Scientist: The target is a bacterial enoyl-CoA hydratase: MLTFDTLAAFRAHVGQSLGTSEWVTITQDMVNDFAKATGDDQWIHVNAEMAKLSPFKTTIAHGFLTLSLAPKCMYGMYRVKSVKMGLNYGTNKVRFTSPVPTGSRVRMHAVLKEVEDQANGIKSVVEAVFELEGSAKPACVAELITLMFE

The starting minibinder is: GFENSPKGRELLAALAEFAEAAKGKWSEETIREAIAYFKSKMAAAKTDEEVEELIEMVEKIIIYVEHRGNGF

Predicted structure:
């Protein structure tokens, strides 16, 4: 856990690592819940019998499920103590670069890429790489945009 | 068995369509394994409804292959 007392301290960290999250196991229950919540219940995600016949040999997580882990991962990686309000504002350049078999573990690596001044706050861009355990290729690469106000 | 029944012939036709759709997209080994699975299930089937369920599974796989190939 990296802790910054102020937004000024956080800004000074531009170009540096924000660390690596704990591993998250992607369970079939998580995938089924995501499919139910979003309506994306294609057989490749939720039907083990059919998915076993596919090139992946098992069900796979939705790419967007992996991306949706970002708030959980970031919350465990760093905090800015002076912040009174933070928003998950958006993303840039999201790519889903490898299938994530159910039962796999993923973790997020983050670098503070950019900070832009806002009235009474900042907009940060975090470069995120979701590592897939045992793979040289990531599960997902994204730029995560947050707003933080003191 | 169902291999010579109207539903069995329909399943075999669906599997031929799958093989053609998956050619060059899935590995030959994976295609072969999928076909063997459905033929085994057809041989164990006891009702037309069971074979109809297999046909529906094959049809869903064909749609996936046509949209995604070996992608995700």
């Amino acid at each position: 856990m990296l802790t910054f007392d102020t937004l000024a301290a956080f800004r000074a960290h531009v170009g540096q690592s924000l660390g690596t999250s704990e591993w998250v196991t992607i369970t079939q229950d998580m995938v089924n819940d995501f499919a139910k919540a979003t309506g994306d219940d294609q057989w490749i995600h939720v039907n083990a019998e059919m998915a076993k016949l596919s090139p992946f040999k098992t069900t796979i997580a939705h790419g967007f499920l992996t991306l949706s882990l970002a708030p959980k991962c970031m919350y465990g990686m760093y905090r800015v103590k002076s912040v009174k309000m933070g928003l998950n504002y958006g993303t840039n350049k999201v790519r889903f670069t490898s299938p994530v078999p159910t039962g796999s573990r993923v973790r997020m690596h983050a670098v503070l890429k950019e900070v832009e001044d806002q009235a009474n706050g900042i907009k940060s861009v975090v470069e995120a790489v979701f590592e897939l355990e045992g793979s040289a290729k990531p599960a997902c690469v994204a730029e995560l945009i947050t707003l933080m106000f003191e | 068995g169902f291999e010579n029944s109207p539903k069995g012939r329909e399943l075999l036709a669906a599997l031929a369509e799958f093989a053609e759709a998956a050619k060059g997209k899935w590995s030959e080994e994976t295609i072969r394994e999928a076909i063997a699975y459905f033929k085994s299930k057809m041989a164990a089937a006891k009702t037309d409804e069971e074979v109809e369920e297999l046909i529906e599974m094959v049809e869903k796989i064909i749609i996936y292959v046509e949209h995604r190939g070996n992608g995700f």

All structures and binding effects discussed here are computed predictions rather than measurements. What does I61F do in the binder's third helix?

Colleague: It is predicted to stabilize the complex. Ile61 rests against the target's Trp43 and Met50, and phenylalanine keeps both while reaching target Leu53, so the ring probably fills this hydrophobic patch more fully. Elsewhere, binder Asn70 picks up target Pro55, and binder Phe72 leaves target Phe96. This mutant becomes the working design.

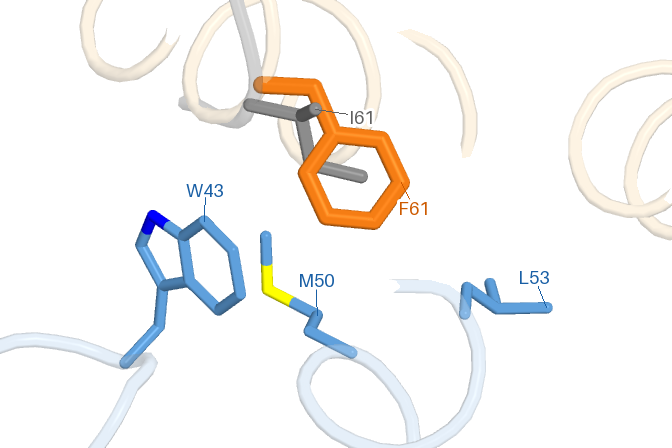
I61F, with the old side chain in gray, the new one in orange, and target Trp43, Met50 and Leu53 in blue. Each close-up shows one of several predicted models, with close polar atoms joined by dashes; the text counts only contacts that most of the models share.

Scientist: What about F61K with R68Q, in the same helix?

Colleague: Computed binding goes down sharply. Lys61 still meets target Trp43, but trades the ring's packing against Met50 and Leu53 for hydrogen bonds to their backbones. Gln68 loses arginine's faint contact with target Gln42 and Ile44. A charge in a hydrophobic patch is plausibly costly, though this pair cannot separate the mutations. Neither is kept.

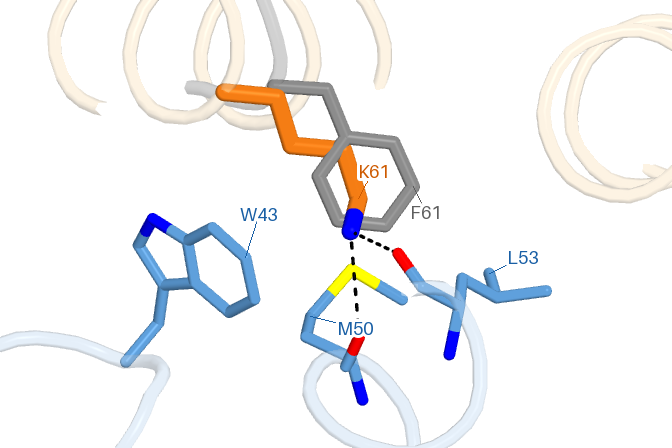
F61K beside target Trp43, Met50 and Leu53.

Scientist: And T30L, in the second helix?

Colleague: It comes out behind in the prediction. Thr30 hydrogen-bonds to target Lys57, whereas leucine, lacking a hydroxyl, lies against target Ser54 and Pro55. That packing apparently doesn't repay the lost bond, so threonine stays.

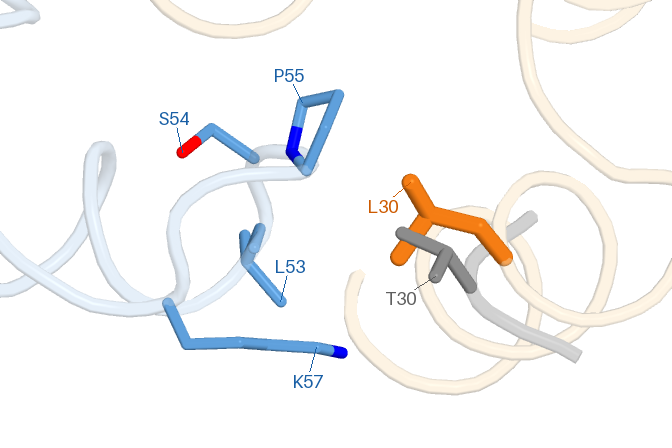
T30L with target Leu53, Ser54, Pro55 and Lys57.

Scientist: How does W26L fare, in the loop before that helix?

Colleague: It is predicted to destabilize the complex severely. Trp26 covers Ser54 and Pro55 in a target loop, and with leucine the binder cannot be placed reliably, leaving no new contacts to interpret. Aromatic rings often stack well on proline, which may be why tryptophan suits this spot. It stays.

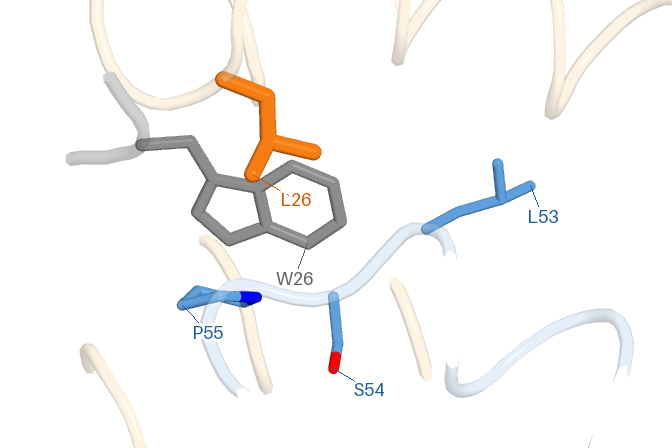
W26L near target Leu53, Ser54 and Pro55.

Scientist: What happens with F38M, in the second helix?

Colleague: Computed binding is about unchanged. Phe38 sits against target Leu53, which methionine only grazes, and binder Asn70 loses target Pro55. Those contacts seem dispensable here, but the working design keeps Phe38.

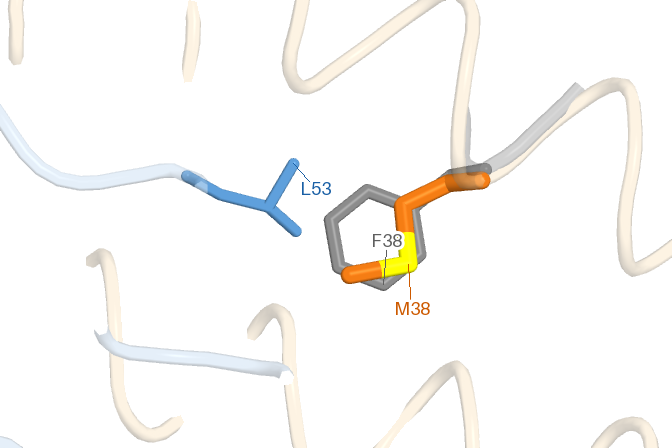
F38M next to target Leu53.

Scientist: And F61I together with H67R?

Colleague: The mutant comes out roughly level in the prediction. Ile61 retains target Trp43 and Met50 but gives up Leu53, while binder Lys60 gains a backbone hydrogen bond to Trp43. Neither histidine nor arginine at binder position 67 engages the target steadily. The contacts don't settle why undoing I61F costs so little in this pair. Phe61 and His67 remain.

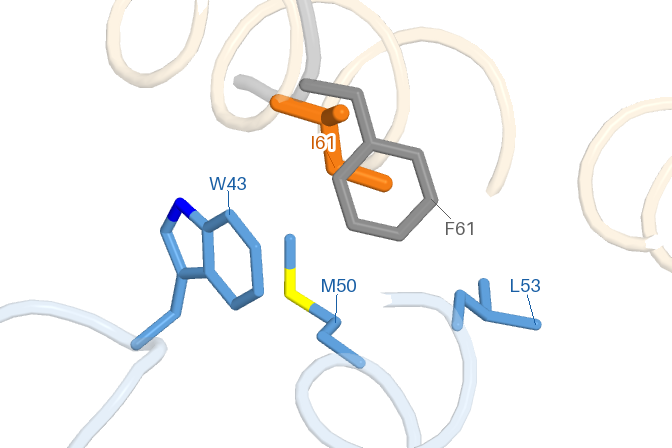
F61I with target Trp43, Met50 and Leu53.

Scientist: What about A34P in the second helix, with F72Y at the binder's C-terminus?

Colleague: Computed binding goes down. Pro34, like alanine, only brushes target Leu53. Tyr72 keeps phenylalanine's contacts with target Phe56, Ser98 and Pro99, and hydrogen-bonds to the Thr97 backbone instead of packing there. Binder Thr30 loses its bond to target Lys57. Proline may distort the helix carrying Thr30, but either mutation could be responsible, and both are dropped.

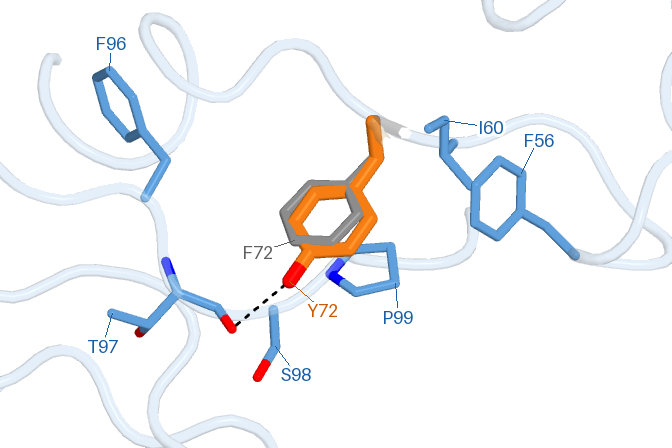
F72Y among target Phe56, Thr97, Ser98 and Pro99.

Scientist: How about F2M near the N-terminus, with E53R in the third helix?

Colleague: That pair comes out ahead in the prediction. Neither binder position has a lasting target contact before or after, so the contacts don't explain it. Replacing a negative charge with a positive one might improve longer-range electrostatics, but neither mutation is isolated. Both enter the working design.

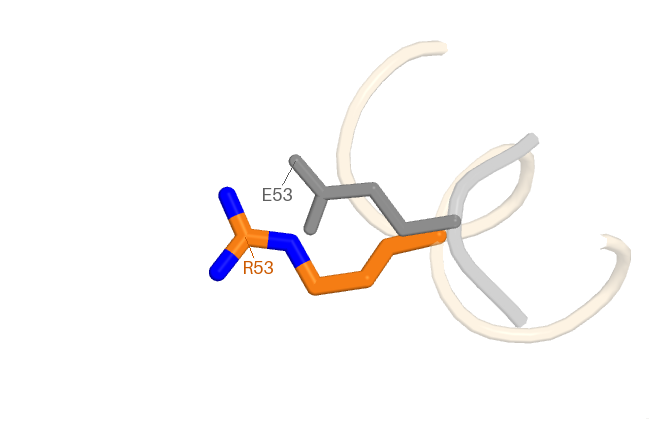
E53R, with no target residue close enough to draw.

Scientist: What do R9K and E49A do, in the binder's first and third helices?

Colleague: They leave predicted stability about where it was. Lysine preserves a positive charge and alanine removes a negative one, both at positions with no steady hold on the target in either form. The working design stays as it is.

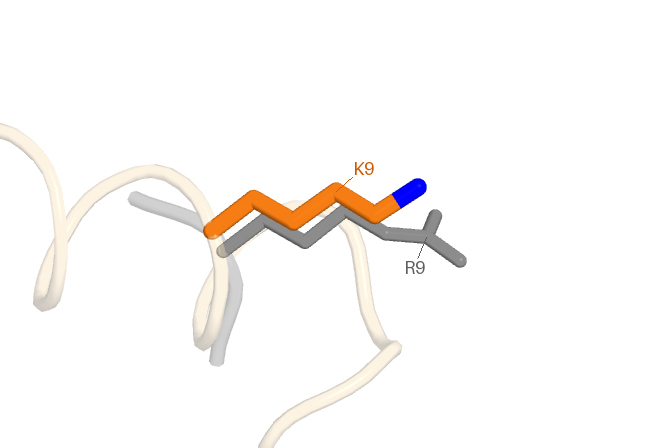
R9K, with no target residue within drawing range.

Scientist: And R9K paired with I63E, in the third helix?

Colleague: Computed binding goes up. Old and new side chains alike lack steady target contacts, so the reason is unclear. R9K also appeared in the previous, neutral pair, which points toward I63E without proving it. Both mutations are carried forward.

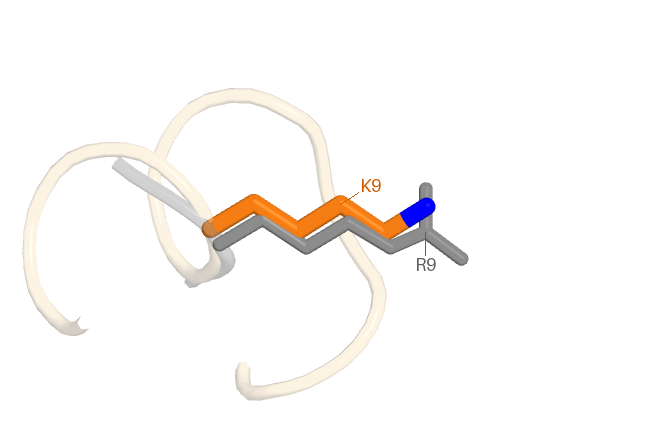
R9K, without any target residue near enough to show.

Scientist: What does R68Q do alone?

Colleague: The prediction is essentially a tie. Arg68 skims target Gln42 and Ile44, and glutamine loses that light touch. This suggests F61K drove the earlier large drop, although the surrounding design has since changed. Arg68 is retained.

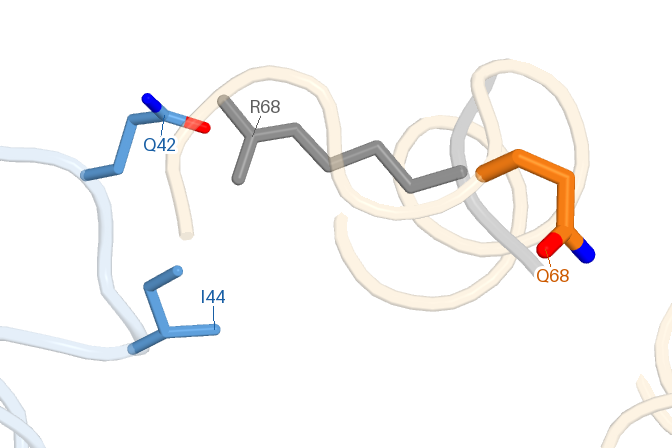
R68Q near target Gln42 and Ile44.

Scientist: How does F38Y turn out?

Colleague: It comes out far behind in the prediction. Tyrosine meets target Leu53 as phenylalanine does, but binder Thr30 and Asn70 both lose target Pro55. Also lost is a salt bridge that the working design now shows between binder Arg53 and target Glu49. Since methionine was tolerated, the added hydroxyl may fit poorly and shift the binder. Phe38 stays.

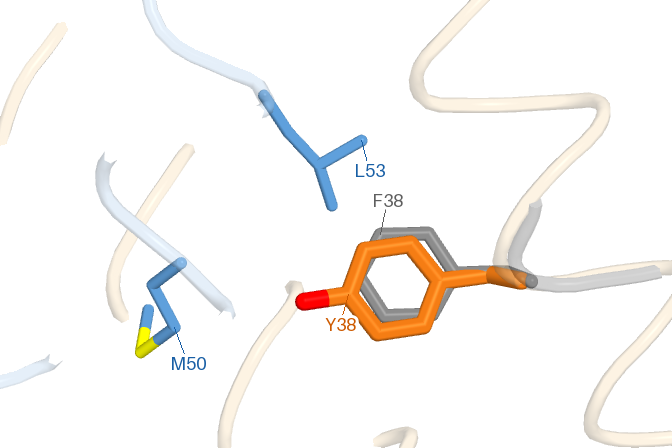
F38Y beside target Met50 and Leu53.

Scientist: And F38L with F72W?

Colleague: Computed binding holds about steady. Leu38 gives up the contact with target Leu53, while Trp72 keeps target Phe56, Ser98 and Pro99 but loses Thr97. Both positions seem to accept other hydrophobic side chains, unless opposing effects cancel. Neither mutation is adopted.

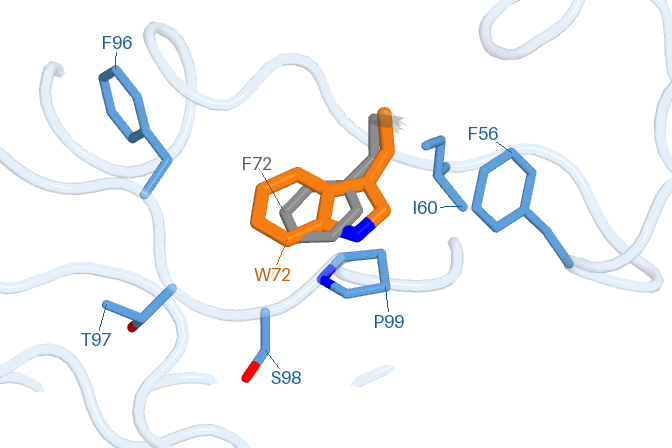
F72W among target Phe56, Thr97, Ser98 and Pro99.

Scientist: What about R53H with F61Y?

Colleague: Together they are predicted to destabilize the complex. His53, shorter than arginine and mostly uncharged, loses the salt bridge to target Glu49. Tyr61 keeps the ring's contacts with target Trp43, Met50 and Leu53 and adds a hydrogen bond to the Met50 backbone. The cost could come from the lost charge pair, a hydroxyl in a hydrophobic patch, or both. Arg53 and Phe61 remain.

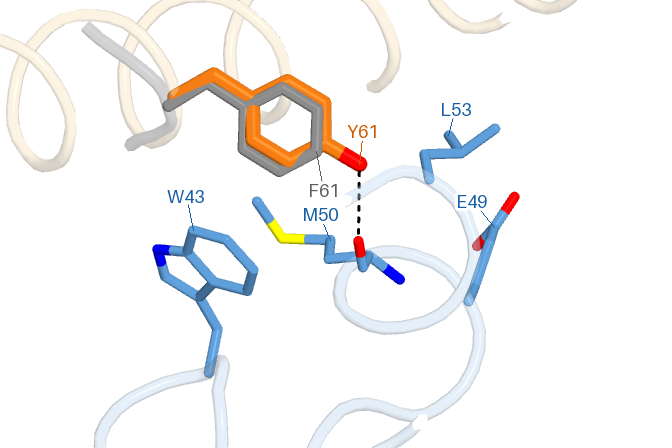
F61Y with target Trp43, Glu49, Met50 and Leu53.

Scientist: And F61W?

Colleague: Computed binding goes down steeply. Tryptophan touches target Trp43, Met50 and Leu53 just as phenylalanine does, but binder Phe38 loses Leu53. Losing that contact was tolerated with F38L, so the likelier cause is that the double ring crowds the site. Phe61 is kept.

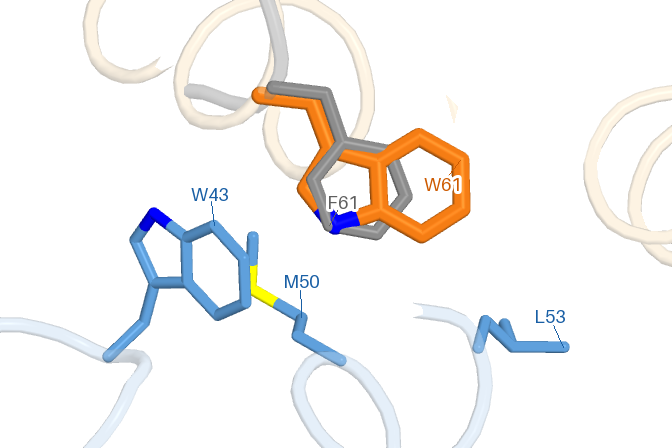
F61W against target Trp43, Met50 and Leu53.

Scientist: What happens with Y64I and R68T, in the third helix?

Colleague: They are predicted to destabilize the complex greatly. Tyr64 spans target Trp43 and Ile44, whereas isoleucine reaches only Trp43, and Thr68 loses arginine's marginal contacts. Binder Arg53 and Met57 also let go of target Glu49, and binder Phe38 of target Leu53. Since R68Q was neutral, losing the tyrosine ring is the likelier cause, though threonine may contribute. Both are dropped.

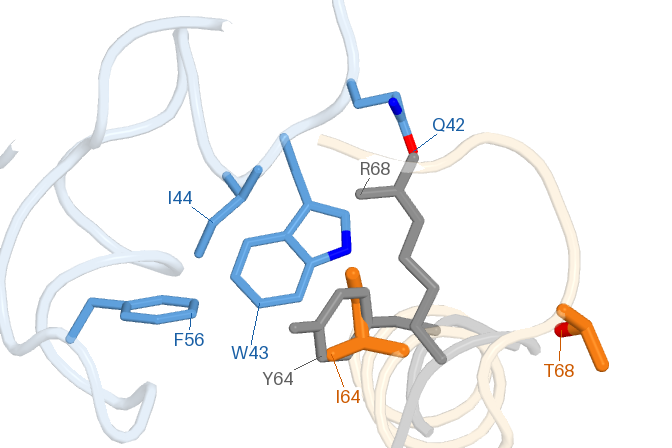
Y64I and R68T with target Gln42, Trp43, Ile44 and Phe56.

Scientist: Which design is best overall?

Colleague: The one carrying F2M, R9K, E53R, I61F and I63E. It comes out far ahead of the start in the prediction, with a confidently modelled interface. Its sequence is: GMENSPKGKELLAALAEFAEAAKGKWSEETIREAIAYFKSKMAAAKTDEEVERLIEMVEKFIEYVEHRGNGF

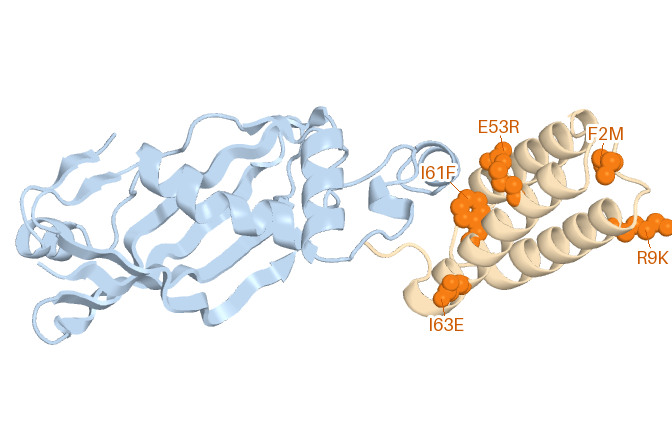
The final complex, with the target in pale blue, the binder in pale orange, and side chains that differ from the start as orange spheres.

Scientist: So what does this target want from a binder?

Colleague: The predictions favor well-fitted aromatic rings on the hydrophobic patch formed by target Trp43, Ile44, Met50 and Leu53. That means tyrosine at binder position 64 and phenylalanine at 61, although isoleucine there ties when paired with H67R. Along the neighboring target loop, they favor binder Trp26 over Ser54 and Pro55, and the small, polar binder Thr30 bonding to Lys57.

In the model, binder Glu33 also pairs with target Lys57, while binder Tyr37, Arg53 and Met57 gather around target Glu49, though none was mutated alone. Binder Phe72 lies on target Phe56 and Thr97 through Pro99, and tryptophan seems an acceptable substitute. Binder position 38 appears to need only a nonpolar side chain of moderate size. Mutations without direct contacts can also raise computed binding.

The predictions argue against a charge or extra bulk at binder position 61, a hydroxyl at 38, leucine at 30, and smaller aliphatic replacements for the rings at 26 and probably 64. Proline in the second helix is also suspect. An added hydrogen bond is no guarantee, since every mutant whose new side chain bonds to the target's backbone comes out behind in the prediction.